Side-chain changes in a nanobody against a Burkholderiales protein

The target is a thiamine pyrophosphate enzyme N-terminal TPP-binding domain-containing protein from Burkholderiales.

Target sequence: MPASVPASAIVERLDAGGFHKIVTVPDFVQLSVHELLDRTPRFQVIRCSDENQAIHVAGGLHIGGHKVAVLIQNQGLLNCLNSLRAIGLDAGLPMLLMIGQFGREFANVGQDPSQSRRRVVNLVEPVLDVMGIGHWRLDTPQELPNIDLAIESCAARSGPAAVLIGHYTAWN

Starting nanobody, numbered sequentially: EVQLVESGGGLVQTGDSLRLSCAASGSISSNYEMAWFRQAPGKQRELVARVFGDDFAEYADFAKVRFTISRDTAKQTVYLQMSSLRPEDTAVYYCAVNKRGGIYWGQGTQVTVSS

Folding the sequences together gives this model.
Amino acid sequence: MPASVPASAIVERLDAGGFHKIVTVPDFVQLSVHELLDRTPRFQVIRCSDENQAIHVAGGLHIGGHKVAVLIQNQGLLNCLNSLRAIGLDAGLPMLLMIGQFGREFANVGQDPSQSRRRVVNLVEPVLDVMGIGHWRLDTPQELPNIDLAIESCAARSGPAAVLIGHYTAWN
Amino acid sequence: EVQLVESGGGLVQTGDSLRLSCAASGSISSNYEMAWFRQAPGKQRELVARVFGDDFAEYADFAKVRFTISRDTAKQTVYLQMSSLRPEDTAVYYCAVNKRGGIYWGQGTQVTVSS
């Protein structure tokens, strides 16, 4: 199984990109990221009870002039597809989606997620493809630059882009 | 609200076994994950094992051979059977539950393995 991506490396890239507004329905895969964000005063973390609410709050933050990251799980993505279509795609509002691949079996980590035995995992990339949302895997520390590519996509396309967190982030 | 209570930790000798328990109180939906994490002194917290609602269990590499996770769905309790314990297994062991709308942690239970 590949080495876990350090939470500090993710937070450093969010910070450098100016993503200081974080909207979340807490993600078990990104637990260490949540804890680090909560201890870092530059970040404002807004917790929502539902991912549809999170997408709408993120849209409002962008209209208010902020760069926004949305931290949710794969099942939360599936829950908010219509909001993501309306706010991210139709309204053309950039937002960086940091989506944890919750439920992914360890044998699949580092492999094609479409081959996962878990539907909540294997549906994510096809659904994003059908919606026309650019997405990048983050399974290993070597893939950390994919966060920068997703950020560039948000700006260039004026819409959402997704980073798929492949397994539990490390606590460093 | 969900509360998690870990138990079963303690001081043991190398080669001993321990069974950790994590009981959830309150209402949990049928689609949830329960997991054990550990944090050794001076080290970072790490996943030990997890189990999903369909009883599919997975383990970190260091735990695959010596540890077994199981659960009693009716009691909303997850267990970690640890065997052939070593000094490097010394850590605080945390239970966590992820259900839709929330992540819940226990307070942790100390496991100390003397040489």

Nothing here is measured in a laboratory: the structures are predicted, and each outcome is judged from the computed interface.

The first design makes the change E33W in CDR1, where the glutamate lies against target F28 and F102 and hydrogen-bonds to Y168. It ranks far worse than the starting sequence. No reliable complex emerges, perhaps because tryptophan crowds this aromatic site and cannot reproduce the carboxylate's hydrogen bond.

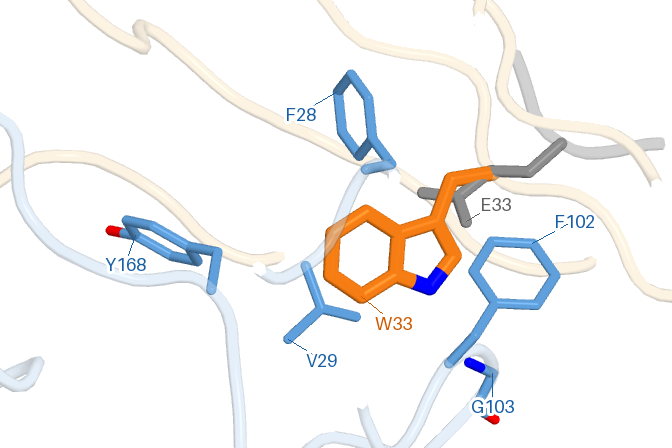
E33W near target F28, F102 and Y168, with the old side chain gray, the new one orange and target residues blue. Each close-up shows one of several predicted models, with close polar atoms joined by dashes; the discussion ignores those that don't recur across predictions.

In CDR2, F52T replaces a ring that rests on target G103 and R118. The ranking is essentially unchanged, and the parent sequence stays. Threonine finds no stable partner, suggesting that the ring's contacts are dispensable.

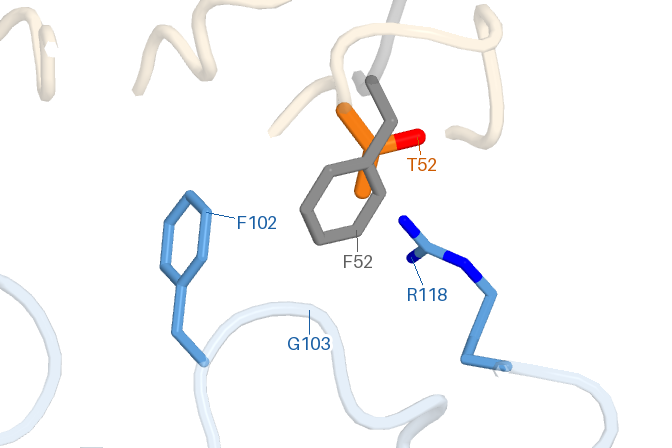
F52T beside target F102, G103 and R118.

E33D/F56Y/E58S shortens E33 and alters two CDR2 residues: F56, which contacts target E105 and R117, and E58, which meets target E105 and F106 and hydrogen-bonds to the latter's backbone. The result is a large predicted loss. The nanobody cannot be placed with confidence; the shorter side chains may miss their partners, though no change is isolated.

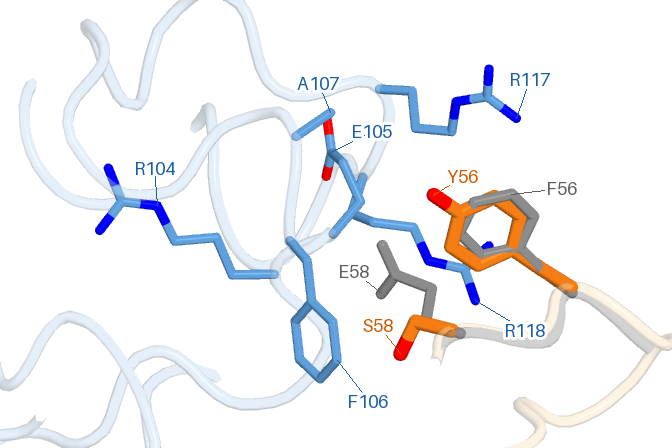
E58S and F56Y overlaid on the parent pose, near target E105, F106 and R117.

R50K/F56Y/E58D revisits two of those positions and changes R50 in CDR2, which hydrogen-bonds to the target's R104 backbone and lies along F106 and Y168. This design ranks better and becomes the parent sequence. K50 and D58 preserve their predecessors' contacts, while Y56 sits against target R117 and R118. Smaller groups of the same charge may fit this loop more comfortably, but the credit belongs to the set.

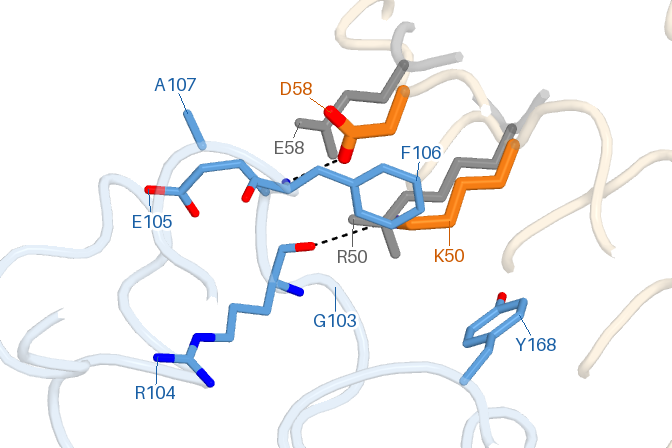
R50K and E58D with target R104, F106 and Y168.

D58L removes the carboxylate that hydrogen-bonds to the target's F106 backbone. A large predicted loss follows, with no dependable binding mode. Leucine is similar in shape but cannot accept a hydrogen bond, so that polar link probably matters.

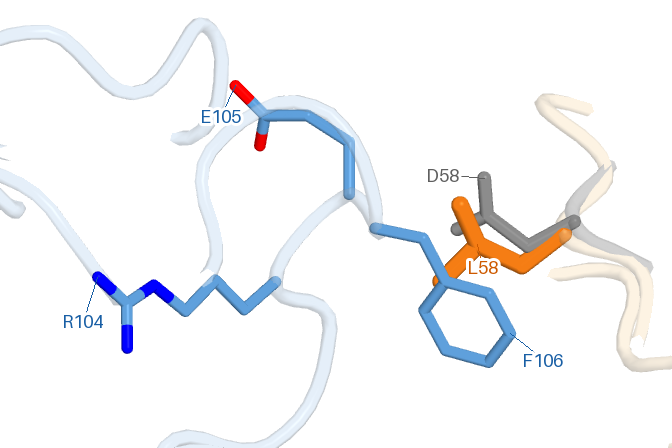
D58L overlaid on the parent pose, near target R104, E105 and F106.

Y32M/F52W/R100I spans all three CDRs. In the parent sequence, Y32 grazes target F102, F52 covers target F102, G103 and R118, and R100 forms a salt bridge with target D50. The design ranks far worse and has no trustworthy placement. The lost charge and the bulky tryptophan are both plausible causes.

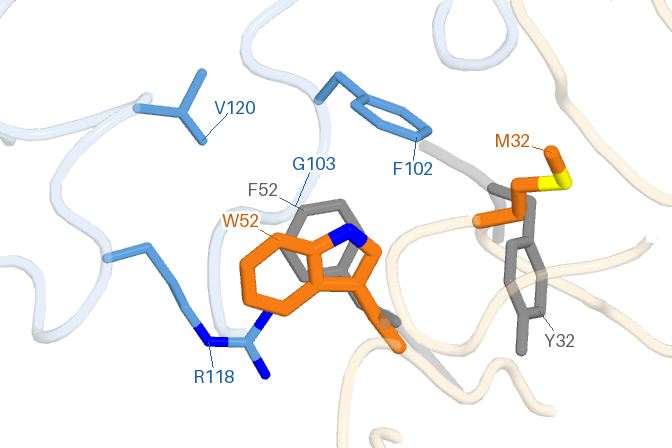
F52W and Y32M overlaid on the parent pose, near target F102, G103 and R118.

E33Y/N98H/R100Y puts rings in place of three polar side chains, which bond to target Y168, Q73 and D50 respectively; E33 and N98 also contact target F28 and F102. The predicted loss is large. The complex is too uncertain to read, but the rings may overfill the site and disrupt its polar pairings.

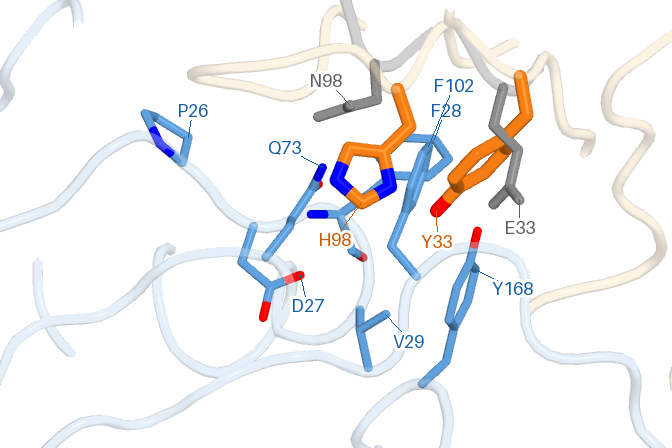
N98H and E33Y overlaid on the parent pose, near target F28, Q73, F102 and Y168.

D58L/Y59Q/I103F combines the leucine at 58 with changes to Y59, which skims target F106, and CDR3's I103, which nestles against target P26, F28 and L31. It ranks far worse, again without a reliable complex. D58L alone does as much, so little can be inferred about its companions.

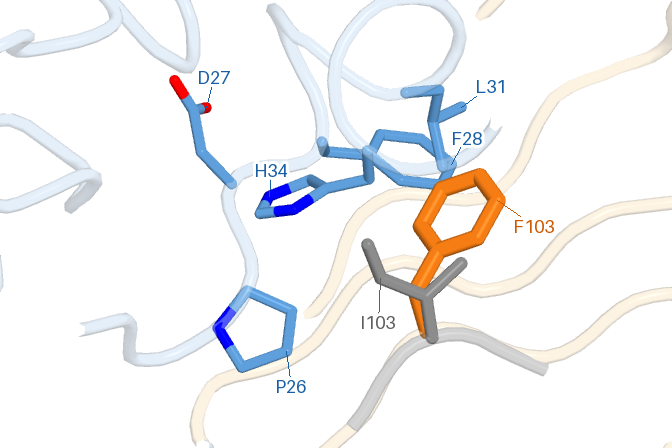
I103F overlaid on the parent pose, near target P26, F28 and L31.

Y56V removes the ring lying against target R117 and R118. This brings a predicted gain and is carried forward. The V56 backbone hydrogen-bonds to target R118, binder D55 forms salt bridges with both arginines, and binder N98 gains a hydrogen bond to the target's F28 backbone. A smaller side chain may let the arginines approach D55.

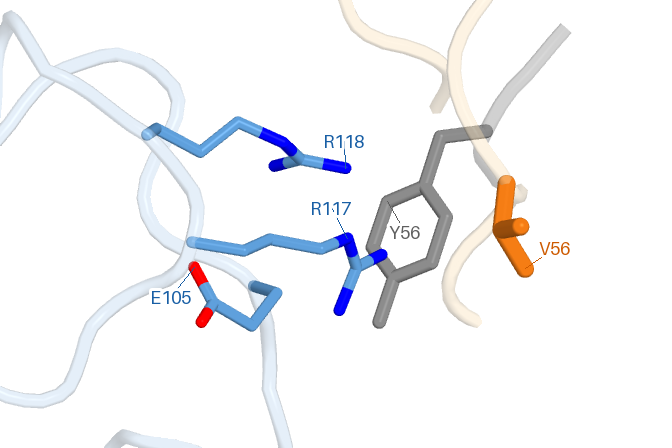
Y56V beside target E105, R117 and R118.

F52A/G101R/I103V trims F52 from its seat on target F102, G103 and R118, enlarges a CDR3 glycine that brushes target V25, and shortens I103, which spans target P26 to F28 and L31. The design ranks far worse. A52 scarcely reaches the target, R101 finds no lasting partner, and V103 loses target P26. The newly acquired D55 and N98 bonds also vanish, hinting that both loops shift, although the responsible change is unclear.

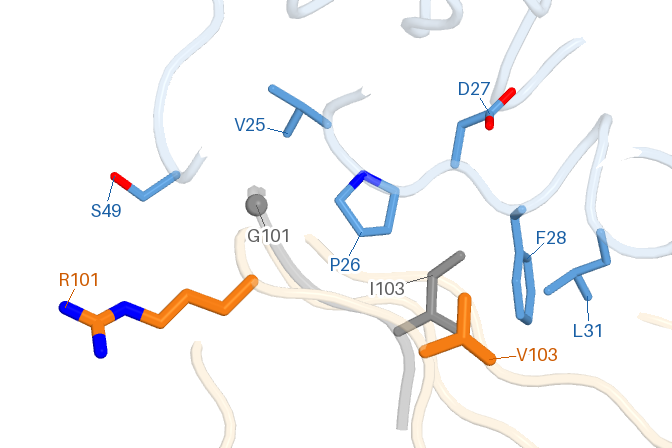
I103V and G101R with target V25, P26, F28 and L31.

Y32D/F52T/V56Y places an acid where Y32 grazes target F102, again replaces the F52 ring, and restores tyrosine where the V56 backbone bonds to target R118. It ranks better and takes over as the parent sequence. Y56 meets target E105 and R117, D32 and T52 make only glancing contact, and binder D55 loses its salt bridges. These contacts do not explain the gain.

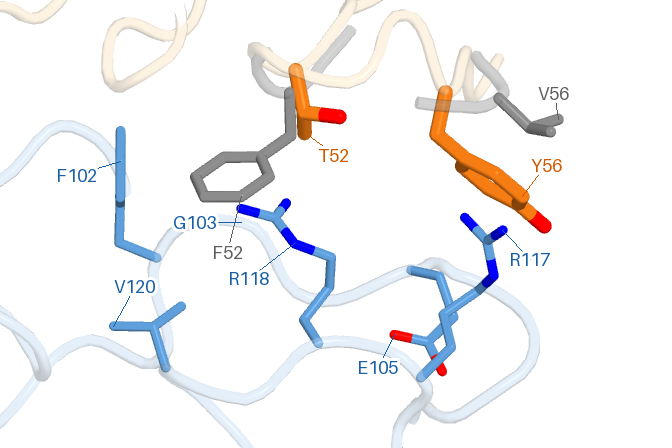
F52T and V56Y with target G103, E105, R117 and R118.

G101A adds a methyl group where the glycine lightly touches target V25 and P26. The outcome is a predicted loss. Alanine makes no consistent contact, and it may restrict a backbone shape that CDR3 needs.

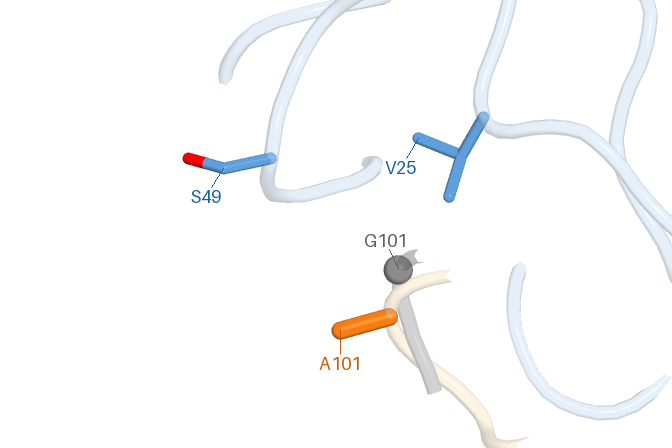
G101A near target V25 and S49.

R100H replaces an arginine that now forms a salt bridge with target E51 and leans on Q75. It ranks far worse. Histidine hydrogen-bonds to target E51 and touches N79, but the salt bridge goes, as does binder N98's bond to the target's F28 backbone. A short, mostly neutral ring seems a poor substitute for a long cation here.

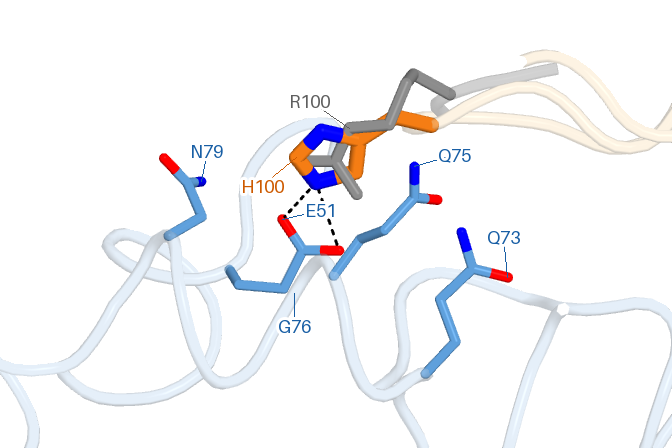
R100H among target E51, Q75 and N79.

Y59E introduces an acid at a CDR2 position in marginal contact with target F106. A predicted gain makes this the parent sequence. E59 remains peripheral, while framework F37 picks up target W171. That contact also appears with R100H, so it is a weak explanation; altered surface charge may contribute.

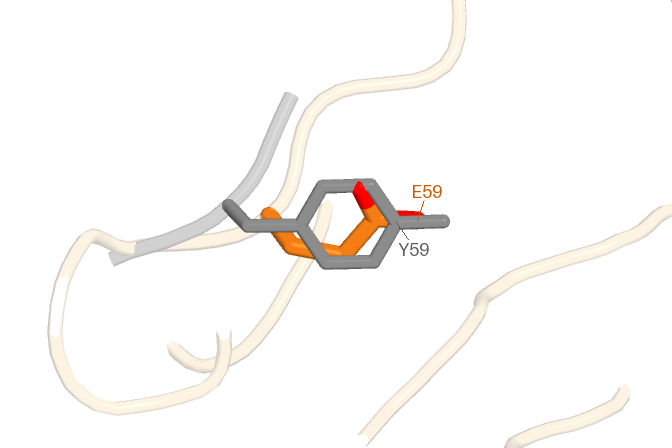
Y59E, with no target residue close enough to be drawn.

Y56F/V97A/I103V removes the hydroxyl from the ring beside target R117 and R118, trims a valine that skims target F28, and shortens the isoleucine on target P26 to F28. The design ranks worse. Contacts at 56 and 97 persist, but V103 exchanges target P26 and D27 for L31, binder N98 loses its backbone partner, and binder R100 leaves target Q75. A looser CDR3 is a plausible reason.

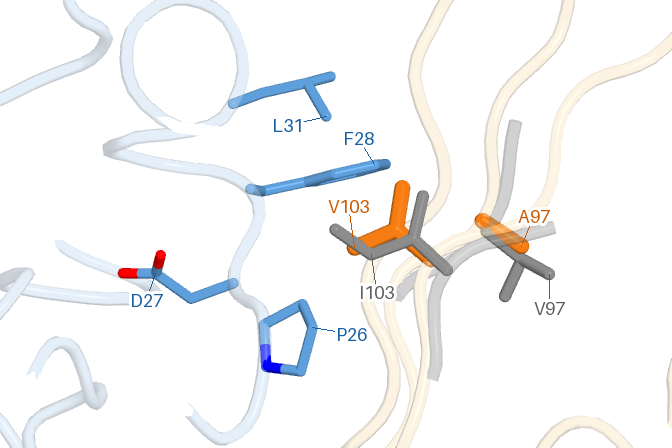
I103V and V97A with target P26, D27, F28 and L31.

N31Y/N98I/I103Y changes a CDR1 residue at the fringe of target F102, the asparagine bonded to target Q73 and the F28 backbone, and the isoleucine on target P26 to F28. It incurs a large predicted loss. I98 now occupies that stretch without hydrogen bonds, while Y103 moves to target L31, H34 and E35 and bonds to D38. The new contacts apparently cannot replace the original CDR3 arrangement.

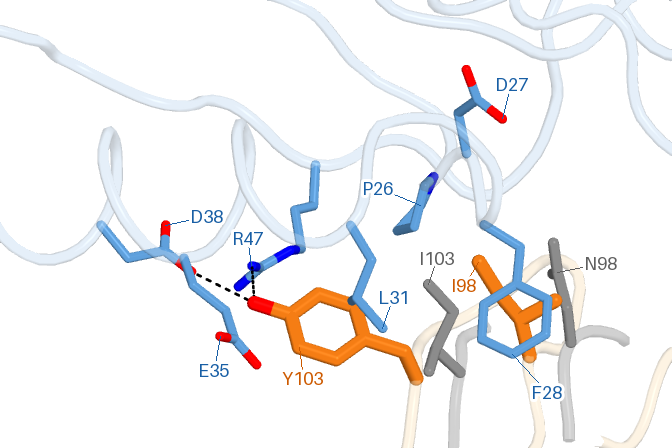
I103Y and N98I with target P26, F28, L31, E35 and D38.

The best design overall is the one obtained with Y59E. It carries Y32D/R50K/F52T/F56Y/E58D/Y59E, ranks far better than the start and has a confidently predicted interface.

Final sequence: EVQLVESGGGLVQTGDSLRLSCAASGSISSNDEMAWFRQAPGKQRELVAKVTGDDYADEADFAKVRFTISRDTAKQTVYLQMSSLRPEDTAVYYCAVNKRGGIYWGQGTQVTVSS

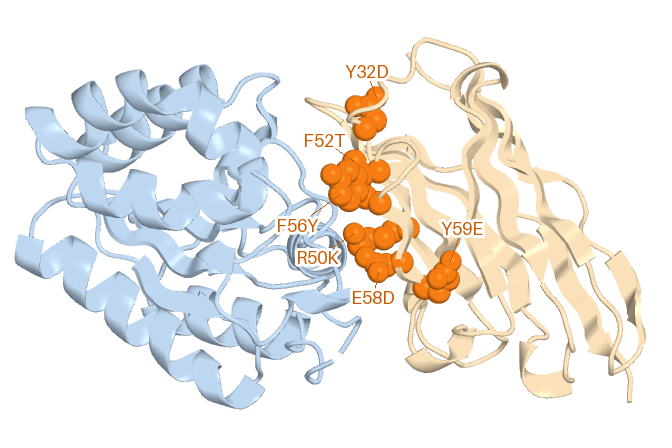
The final complex, with the target pale blue, the binder pale orange and side chains that differ from the start as orange spheres.

The predictions favor a binder that surrounds target F28 with E33, A35, A96, N98 and I103, keeping glutamate at 33 to bond with target Y168 and asparagine at 98 to bond with target Q73 and the F28 backbone. They also favor arginine at 100 facing an acidic target residue, glycine at 101, and K50 and D58 holding the target backbone at R104 and F106. Framework F37, Q44, R45, L47 and W105 cover target L31, Y168 and W171, although none is varied.

There is more latitude at binder positions 52, which accepts threonine, and 56, where valine or tyrosine serves depending on context; the peripheral positions 32 and 59 accept acids. Single changes argue against great bulk at 33, a hydrophobic residue at 58, histidine at 100 and even a methyl group at 101. Less directly, combined changes argue against replacing N98 or making I103 smaller or aromatic.